The starting design is a helical minibinder of 85 residues, set against a DUF3006 domain-containing protein from Candidatus Uhrbacteria. None of the binders described here has been made or assayed, and every structure and outcome is a computed prediction.

Target sequence: MNALPHALHATIESIKEDVIVLKLADGQTLRWPRAQVSPTVQDGDVMHLFVFPEGETDGERQRIAKEVLNEILKGDEIL

Starting design: SSEEERHKLAIIFALQHFGVGPEVTDEIMKALEKGDFDKAAEILLENHSKEEAEEIIEDILDVAKQLEKGEYLEKVFEEILKRLQ

Predicted structure:
Amino acid sequence: MNALPHALHATIESIKEDVIVLKLADGQTLRWPRAQVSPTVQDGDVMHLFVFPEGETDGERQRIAKEVLNEILKGDEIL
Amino acid sequence: SSEEERHKLAIIFALQHFGVGPEVTDEIMKALEKGDFDKAAEILLENHSKEEAEEIIEDILDVAKQLEKGEYLEKVFEEILKRLQ
């Protein structure tokens, strides 16, 4: 039942040519590759981060998707 | 609305988790915001083979059918699948 992964939110602090700088709620910052996010993001946008172990099988990929999508659609710890 | 935002996040996650790149995902989302499932399918086929696109959507649908609140995802991806076939 308990979600794994847990969703975190981060706010875009700055957008640079090759990276975006994210600010987490606990004060940490994270540099994320610019190419791996939508080209339309802007400073101040809220990003959702999902952290989960890498799945090695089709079954694990399906299980991870189910857990994350249930959390998103229930709206609990994400929004 | 927060339900609309949750739906958008779910679609984005599903597409990217099953192999659609973020730029292509963004273009698909623009089409879906207009209700244009034909365009969403066209964008997929411009960036993936028909077989690969069908597999992506079918994998998403397999998961969506197991979700507690998956009806909206099912509807969206069933409409896209129809246009791929």
């Amino acid at each position: 039942m308990n979600a794994l992964p847990h969703a975190l939110h981060a706010t875009i602090e700055s957008i640079k040519e090759d990276v975006i700088v994210l600010k987490l709620a606990d004060g940490q910052t994270l540099r994320w590759p610019r190419a791996q996010v939508s080209p339309t993001v802007q400073d101040g946008d809220v990003m959702h981060l999902f952290v989960f172990p890498e799945g090695e099988t089709d079954g694990e990929r399906q299980r991870i998707a189910k857990e994350v999508l249930n959390e998103i659609l229930k709206g609990d710890e994400i929004l | 609305s927060s339900e609309e935002e949750r739906h958008k996040l779910a679609i984005i996650f599903a597409l990217q988790h099953f192999g659609v790149g973020p730029e292509v995902t963004d273009e698909i989302m623009k089409a879906l915001e207009k209700g244009d499932f034909d365009k969403a399918a066209e964008i997929l086929l411009e960036n993936h083979s028909k077989e690969e696109a069908e597999e992506i959507i079918e994998d998403i649908l397999d998961v969506a059918k197991q979700l507690e609140k998956g009806e909206y995802l099912e509807k969206v991806f069933e409409e896209i699948l129809k246009r791929l076939q």

The binder's first helix supplies most of the interface. Its F13 lies among target F50, F52, A65, V68, L69 and I72, a hydrophobic patch formed where a strand meets a helix. Binder L9 and A10 flank it on one side, and binder H17 and F18 on the other, near target R61. The binder's fourth helix and the following loop run along target K66, L69, N70 and L73, while its second helix rests lightly on target Q36, V37 and S38. Each round makes one or more changes to the template, the best design so far, and is compared with it.

The first round makes the change E23L in the binder's second helix, and the ranking stays about level. The glutamate only grazes target P39, and the leucine rests on target A35 instead. One small contact at the margin apparently counts for little, and the template is unchanged.

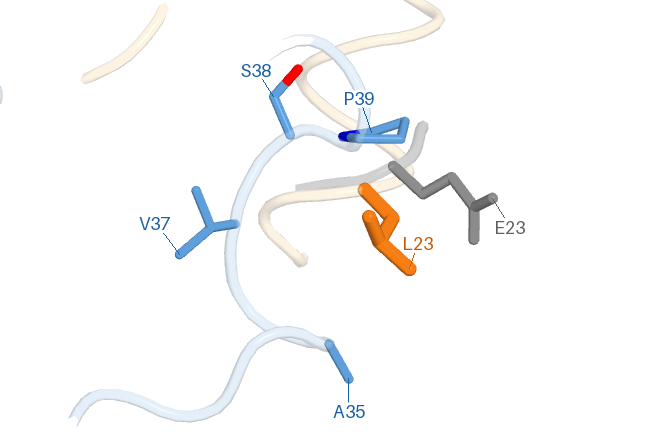
Binder E23L beside target A35, V37, S38 and P39, with the old side chain in gray, the new one in orange and target residues in blue. In every panel, a dashed line is a polar contact in that particular model; some don't hold up in repeat predictions, and the text doesn't count them.

H17K, in the first helix, ranks about the same as the template. The histidine contacts target F52, R61, I64 and A65 and hydrogen-bonds to the backbone of R61. The lysine retains only the R61 contact but forms a salt bridge with target E56. The ion pair may roughly repay the lost packing, and the change is not kept.

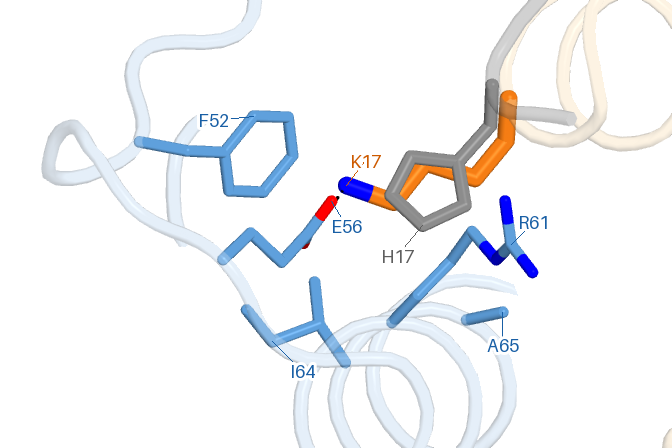
Binder H17K among target F52, E56, R61, I64 and A65.

Next come D59P and Q66A in the fourth helix, which together make no appreciable difference. Binder P59 lies more fully against target Q62 than the aspartate does, and binder A66 still meets target K66, as the glutamine does. With the same partners before and after, the interface is little altered, and neither change is retained.

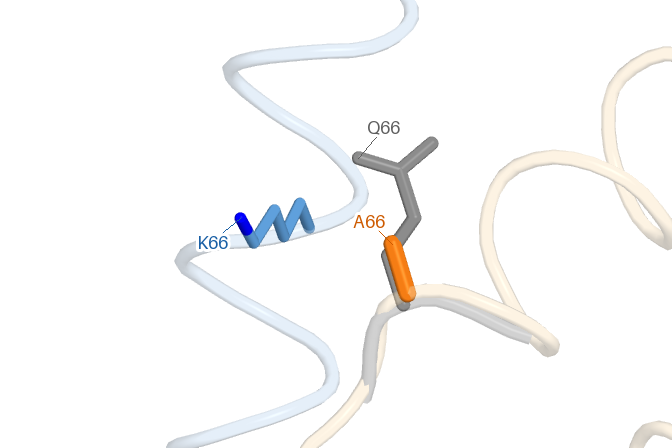
Binder Q66A next to target K66.

With L9I and V63E, the design ranks worse. In the template, binder L9 touches target H48 and I72, and binder V63 lies against target Q62, A65 and K66. The variant cannot be placed reliably on the target, so its contacts are unknown. Branching close to the backbone at position 9 or a partly buried charge at 63 could be responsible, but the round cannot separate them. Both are dropped.

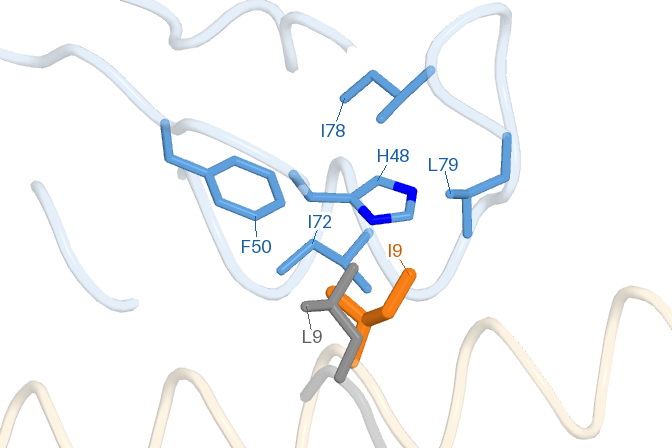
Binder L9I near target H48, F50, I72, I78 and L79.

E46N, in the third helix, leaves the ranking essentially where it is. Neither side chain makes a lasting contact with the target, so removing this charge has no evident bearing on the interface. The starting design remains the template.

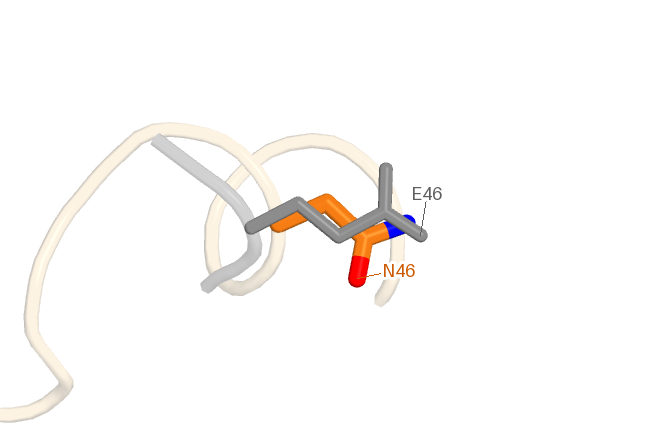
Binder E46N, with no target residue close enough to be drawn.

Changing the first helix by F13I gives a design that ranks worse. Isoleucine still reaches target F50, L69 and I72, but loses F52, A65 and V68. Binder H17 also parts from target F52, and binder F18 from target R61. The shorter, branched side chain probably cannot span the patch as the ring does, and its neighbours seem to loosen with it. The phenylalanine stays.

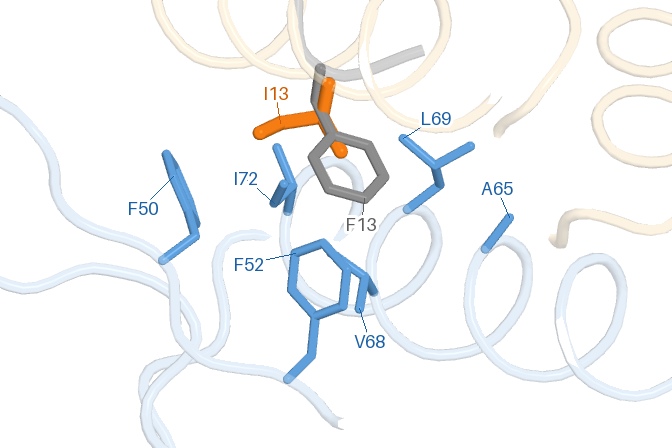
Binder F13I among target F50, F52, A65, V68, L69 and I72.

The combination of L9F, H17K and E23L ranks better and becomes the template. Binder F9 keeps the leucine's contacts with target H48 and I72 and adds target L4 and F50, extending the aromatic cluster around binder F13. Binder K17 pairs with target E56 and lies against F52 and R61, while binder L23 only skims target A35 and V37. Since H17K and E23L are each neutral alone, the larger ring at position 9 is the likeliest source of the gain. L9F is not tried by itself, however, and the changes may depend on one another.

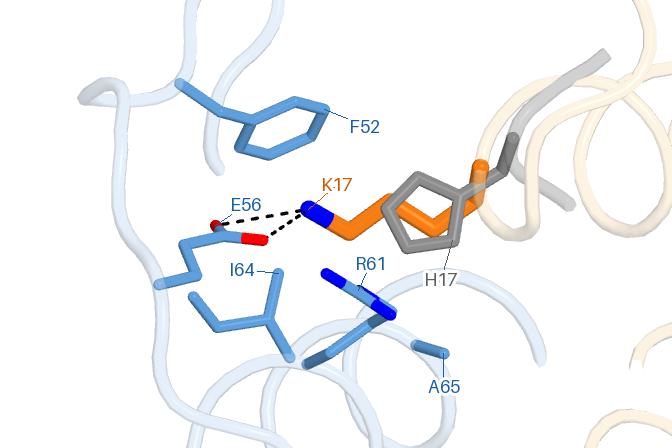
Binder H17K with target F52, E56, R61, I64 and A65.

K17Y, E54I and K69N together rank level with the new template. Binder Y17 gives up the salt bridge but recovers the histidine's contacts, including the hydrogen bond to the backbone of target R61. Binder position 54 has no persistent partner in either form. In the binder's loop, N69 only brushes target N70, L73 and K74, whereas the lysine rests on target L73. The binder's F9 and F13 also lose target F50 and F52, respectively. Gains and losses may cancel, and none of the changes is adopted.

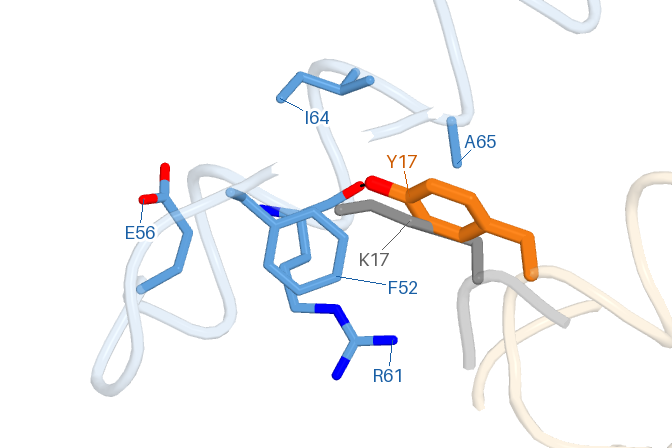
Binder K17Y beside target F52, E56, R61, I64 and A65.

The single change D26H, in the second helix, ranks better and is carried forward. The aspartate scarcely reaches target S38, whereas the histidine hydrogen-bonds to target D45 and lies against both D45 and M47. A side chain able to donate a hydrogen bond plausibly suits this acidic stretch of strand better than another carboxylate does. Contacts shift along the first helix too: binder F9 exchanges target L4 for A7, binder I12 gains target F50, and binder F13 gains target P5. Some of the benefit may therefore come from a reseating of the whole binder.

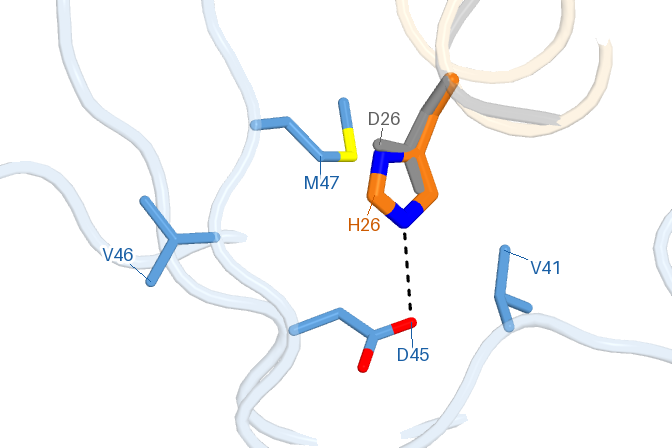
Binder D26H near target V41, D45, V46 and M47, with the old binder laid onto the new pose.

When K17F, Q66E and K69N are made together, the result ranks worse, and the template stands. Binder F17 covers target F52, R61, I64 and A65, but offers neither a salt bridge nor a hydrogen bond. Binder E66 contacts target K66 much as the glutamine does, and binder N69 has only a faint hold on target L73. Binder F9, Q16 and F18 each lose a partner as well. The missing polar group at position 17 may matter, though the other two changes could share the cost.

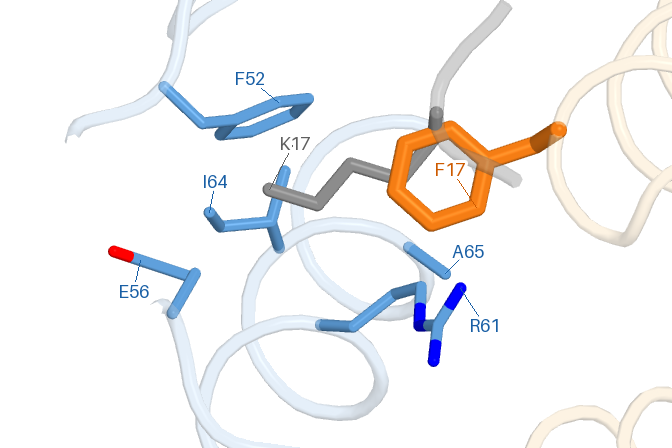
Binder K17F among target F52, E56, R61, I64 and A65.

K17I with L23M ranks worse than the template. Binder position 23 now sits against target W32 and M47, and methionine keeps both contacts. Binder I17 touches target F52, R61, I64 and A65 and has a backbone hydrogen bond to R61, but cannot pair with target E56. The contacts point to the lost salt bridge, although an effect of the more flexible methionine cannot be excluded. The pair is discarded.

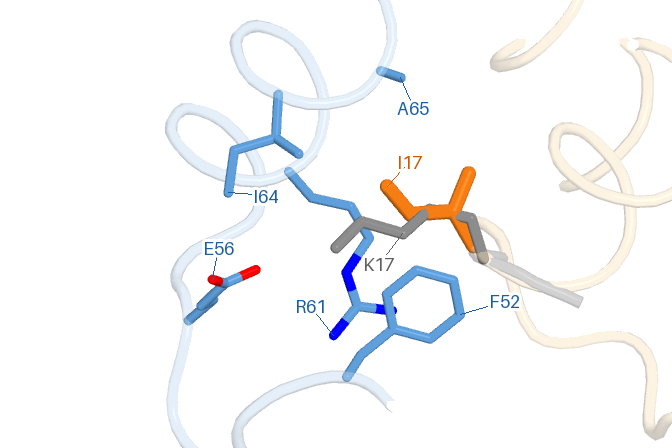
Binder K17I against target F52, E56, R61, I64 and A65.

A design carrying F13M alone ranks worse. Methionine preserves the contacts with target F50, F52, V68, L69 and I72, but not those with P5 and A65. Elsewhere, binder F9 loses target I72, binder Q16 loses target F52, and binder E27 loses target T40. Taken with the isoleucine result, this suggests that hydrophobicity is insufficient here and that the patch is better filled by a broad, rigid ring. F13 is retained.

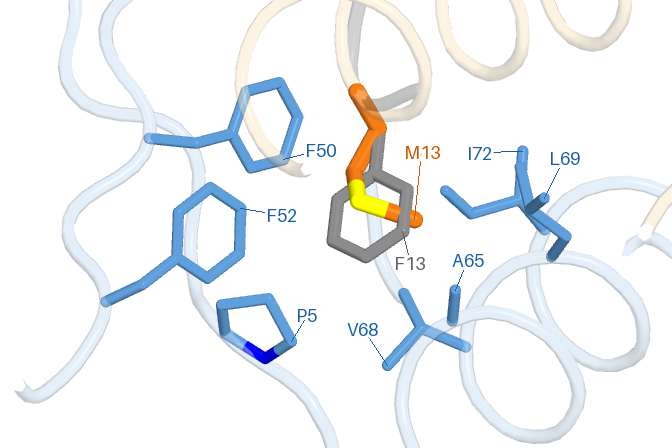
Binder F13M with target P5, F50, F52, A65, V68, L69 and I72.

After K17P and F18A, the design ranks far worse, and no dependable binding arrangement emerges. The changes remove the lysine that pairs with target E56 and the ring that covers target R61, Q62 and A65. Proline also lacks the amide hydrogen that helical hydrogen bonding requires, so it may distort the end of the first helix. Either change could be damaging, and neither is kept.

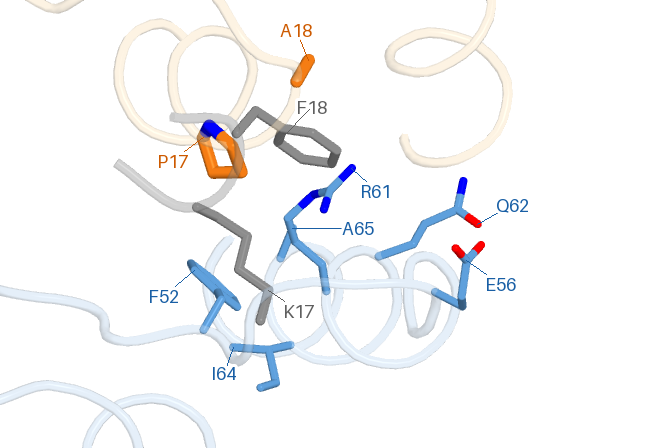
Binder K17P and F18A near target F52, E56, R61, Q62, I64 and A65.

The pair E27Q and K69R ranks better, giving a new template. Binder E27 contacts target S38, T40 and V41, with hydrogen bonds to T40 and the backbone of V41. The glutamine stays against S38 and V41 and bonds to the backbone of S38 instead, while binder K30 gains a contact with target T40. At the other side of the interface, binder R69 keeps target L73 and extends to target K74. A neutral amide can both donate and accept hydrogen bonds along the target's loop, and arginine offers more packing surface than lysine. Either or both may account for the gain.

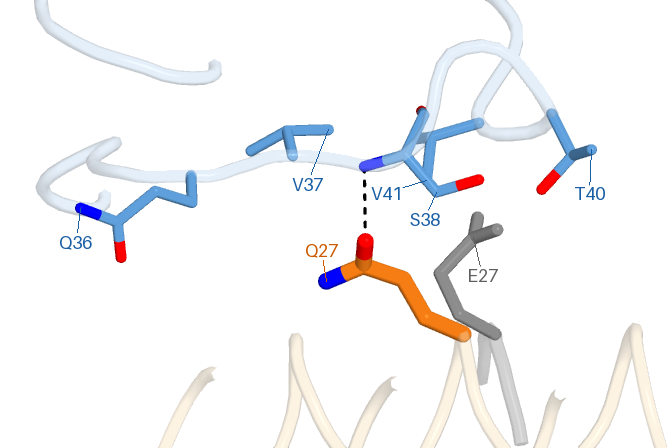
Binder E27Q beside target Q36, V37, S38, T40 and V41.

Little changes in the ranking with I28V and E68D, and the template is kept. Binder position 28 has no stable contact with the target before or after. Binder position 68 hydrogen-bonds to target N70 through its backbone, which probably explains why a shorter side chain is tolerated. The aspartate's added contact with N70 brings no evident benefit.

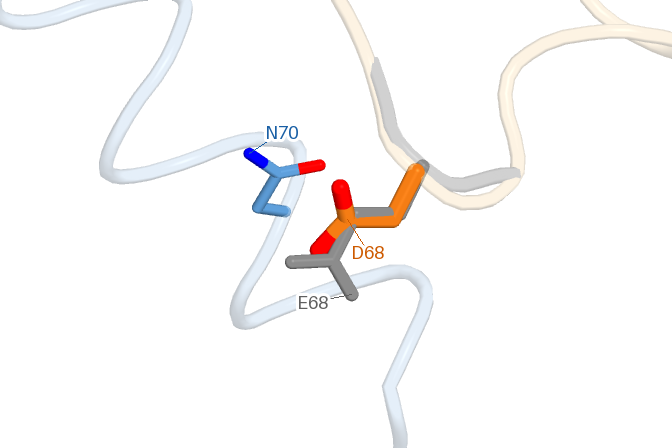
Binder E68D next to target N70.

F9L, K17Y and E68D in combination rank worse and are set aside. Binder F9 reaches target A7, H48, F50 and I72, of which the leucine holds only H48. Binder Y17 adds target A65 but forfeits the salt bridge to target E56, and binder D68 keeps the backbone bond to target N70. Binder F13 and Q16 both lose target F52, and binder F18 loses target Q62. Because K17Y and E68D have each appeared in neutral rounds, suspicion falls mainly on the smaller side chain at position 9, though it is not isolated.

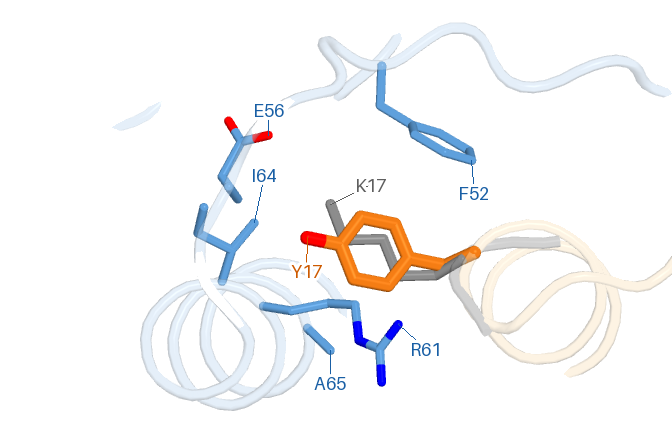
Binder K17Y with target F52, E56, R61, I64 and A65.

A64V with E68D ranks on a par with the template, which remains in place. Binder position 64, in the fourth helix, makes no sustained target contact with either side chain, and the backbone bond from binder position 68 to target N70 persists. Binder K17 loses target I64 and binder L73 loses target L69, without a noticeable cost.

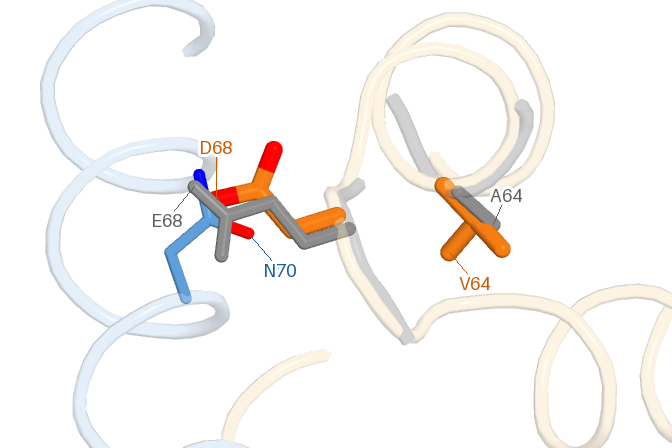
Binder E68D and A64V, with target N70.

The best design overall is the template produced by E27Q and K69R, which also carries L9F, H17K, E23L and D26H. It ranks far better than the starting design, and its interface is predicted with confidence.

Final design: SSEEERHKFAIIFALQKFGVGPLVTHQIMKALEKGDFDKAAEILLENHSKEEAEEIIEDILDVAKQLERGEYLEKVFEEILKRLQ

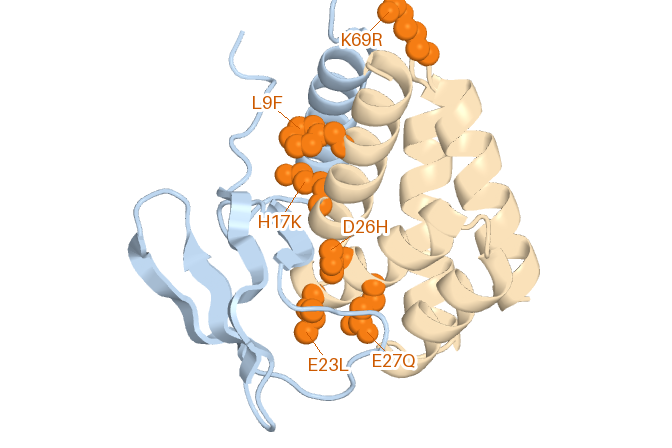
The whole final complex, with the target in pale blue, the binder in pale orange and the side chains that differ from the start as orange spheres.

Against this target, the predictions favor an aromatic core on the binder's first helix. Phenylalanine at position 13 spans the patch between target F50 and F52 and the helix bearing A65, V68, L69 and I72, and both isoleucine and methionine rank worse there. A second phenylalanine at position 9 appears to extend this core toward target A7 and H48. At the far end, the best design has F18 over target R61, Q62 and A65, and K17 paired with target E56. Histidine does as well as lysine at 17 in the starting design, and tyrosine appears in one neutral variant, so that salt bridge does not seem indispensable.

On the second helix, the predictions favor histidine over aspartate at position 26, facing target D45 and M47. Around it, binder L23 covers target I20 and M47, binder Q27 bonds to the backbone of target S38, and binder K30 pairs with target D45. Along the target's helix, the best design places a small hydrophobic side chain at 63, a backbone hydrogen bond from 68 to target N70, and arginine at 69 against target L73 and K74. The support for Q27 and R69 is joint.

The predictions argue against replacing the ring at position 13 and, less directly because these changes come in groups, against shrinking the side chains at 9 or 18, placing proline or a wholly nonpolar side chain at 17, and introducing a charge at 63. The changes tried at binder positions 28, 46, 54 and 64, which have no steady contact with the target, offer no predicted advantage.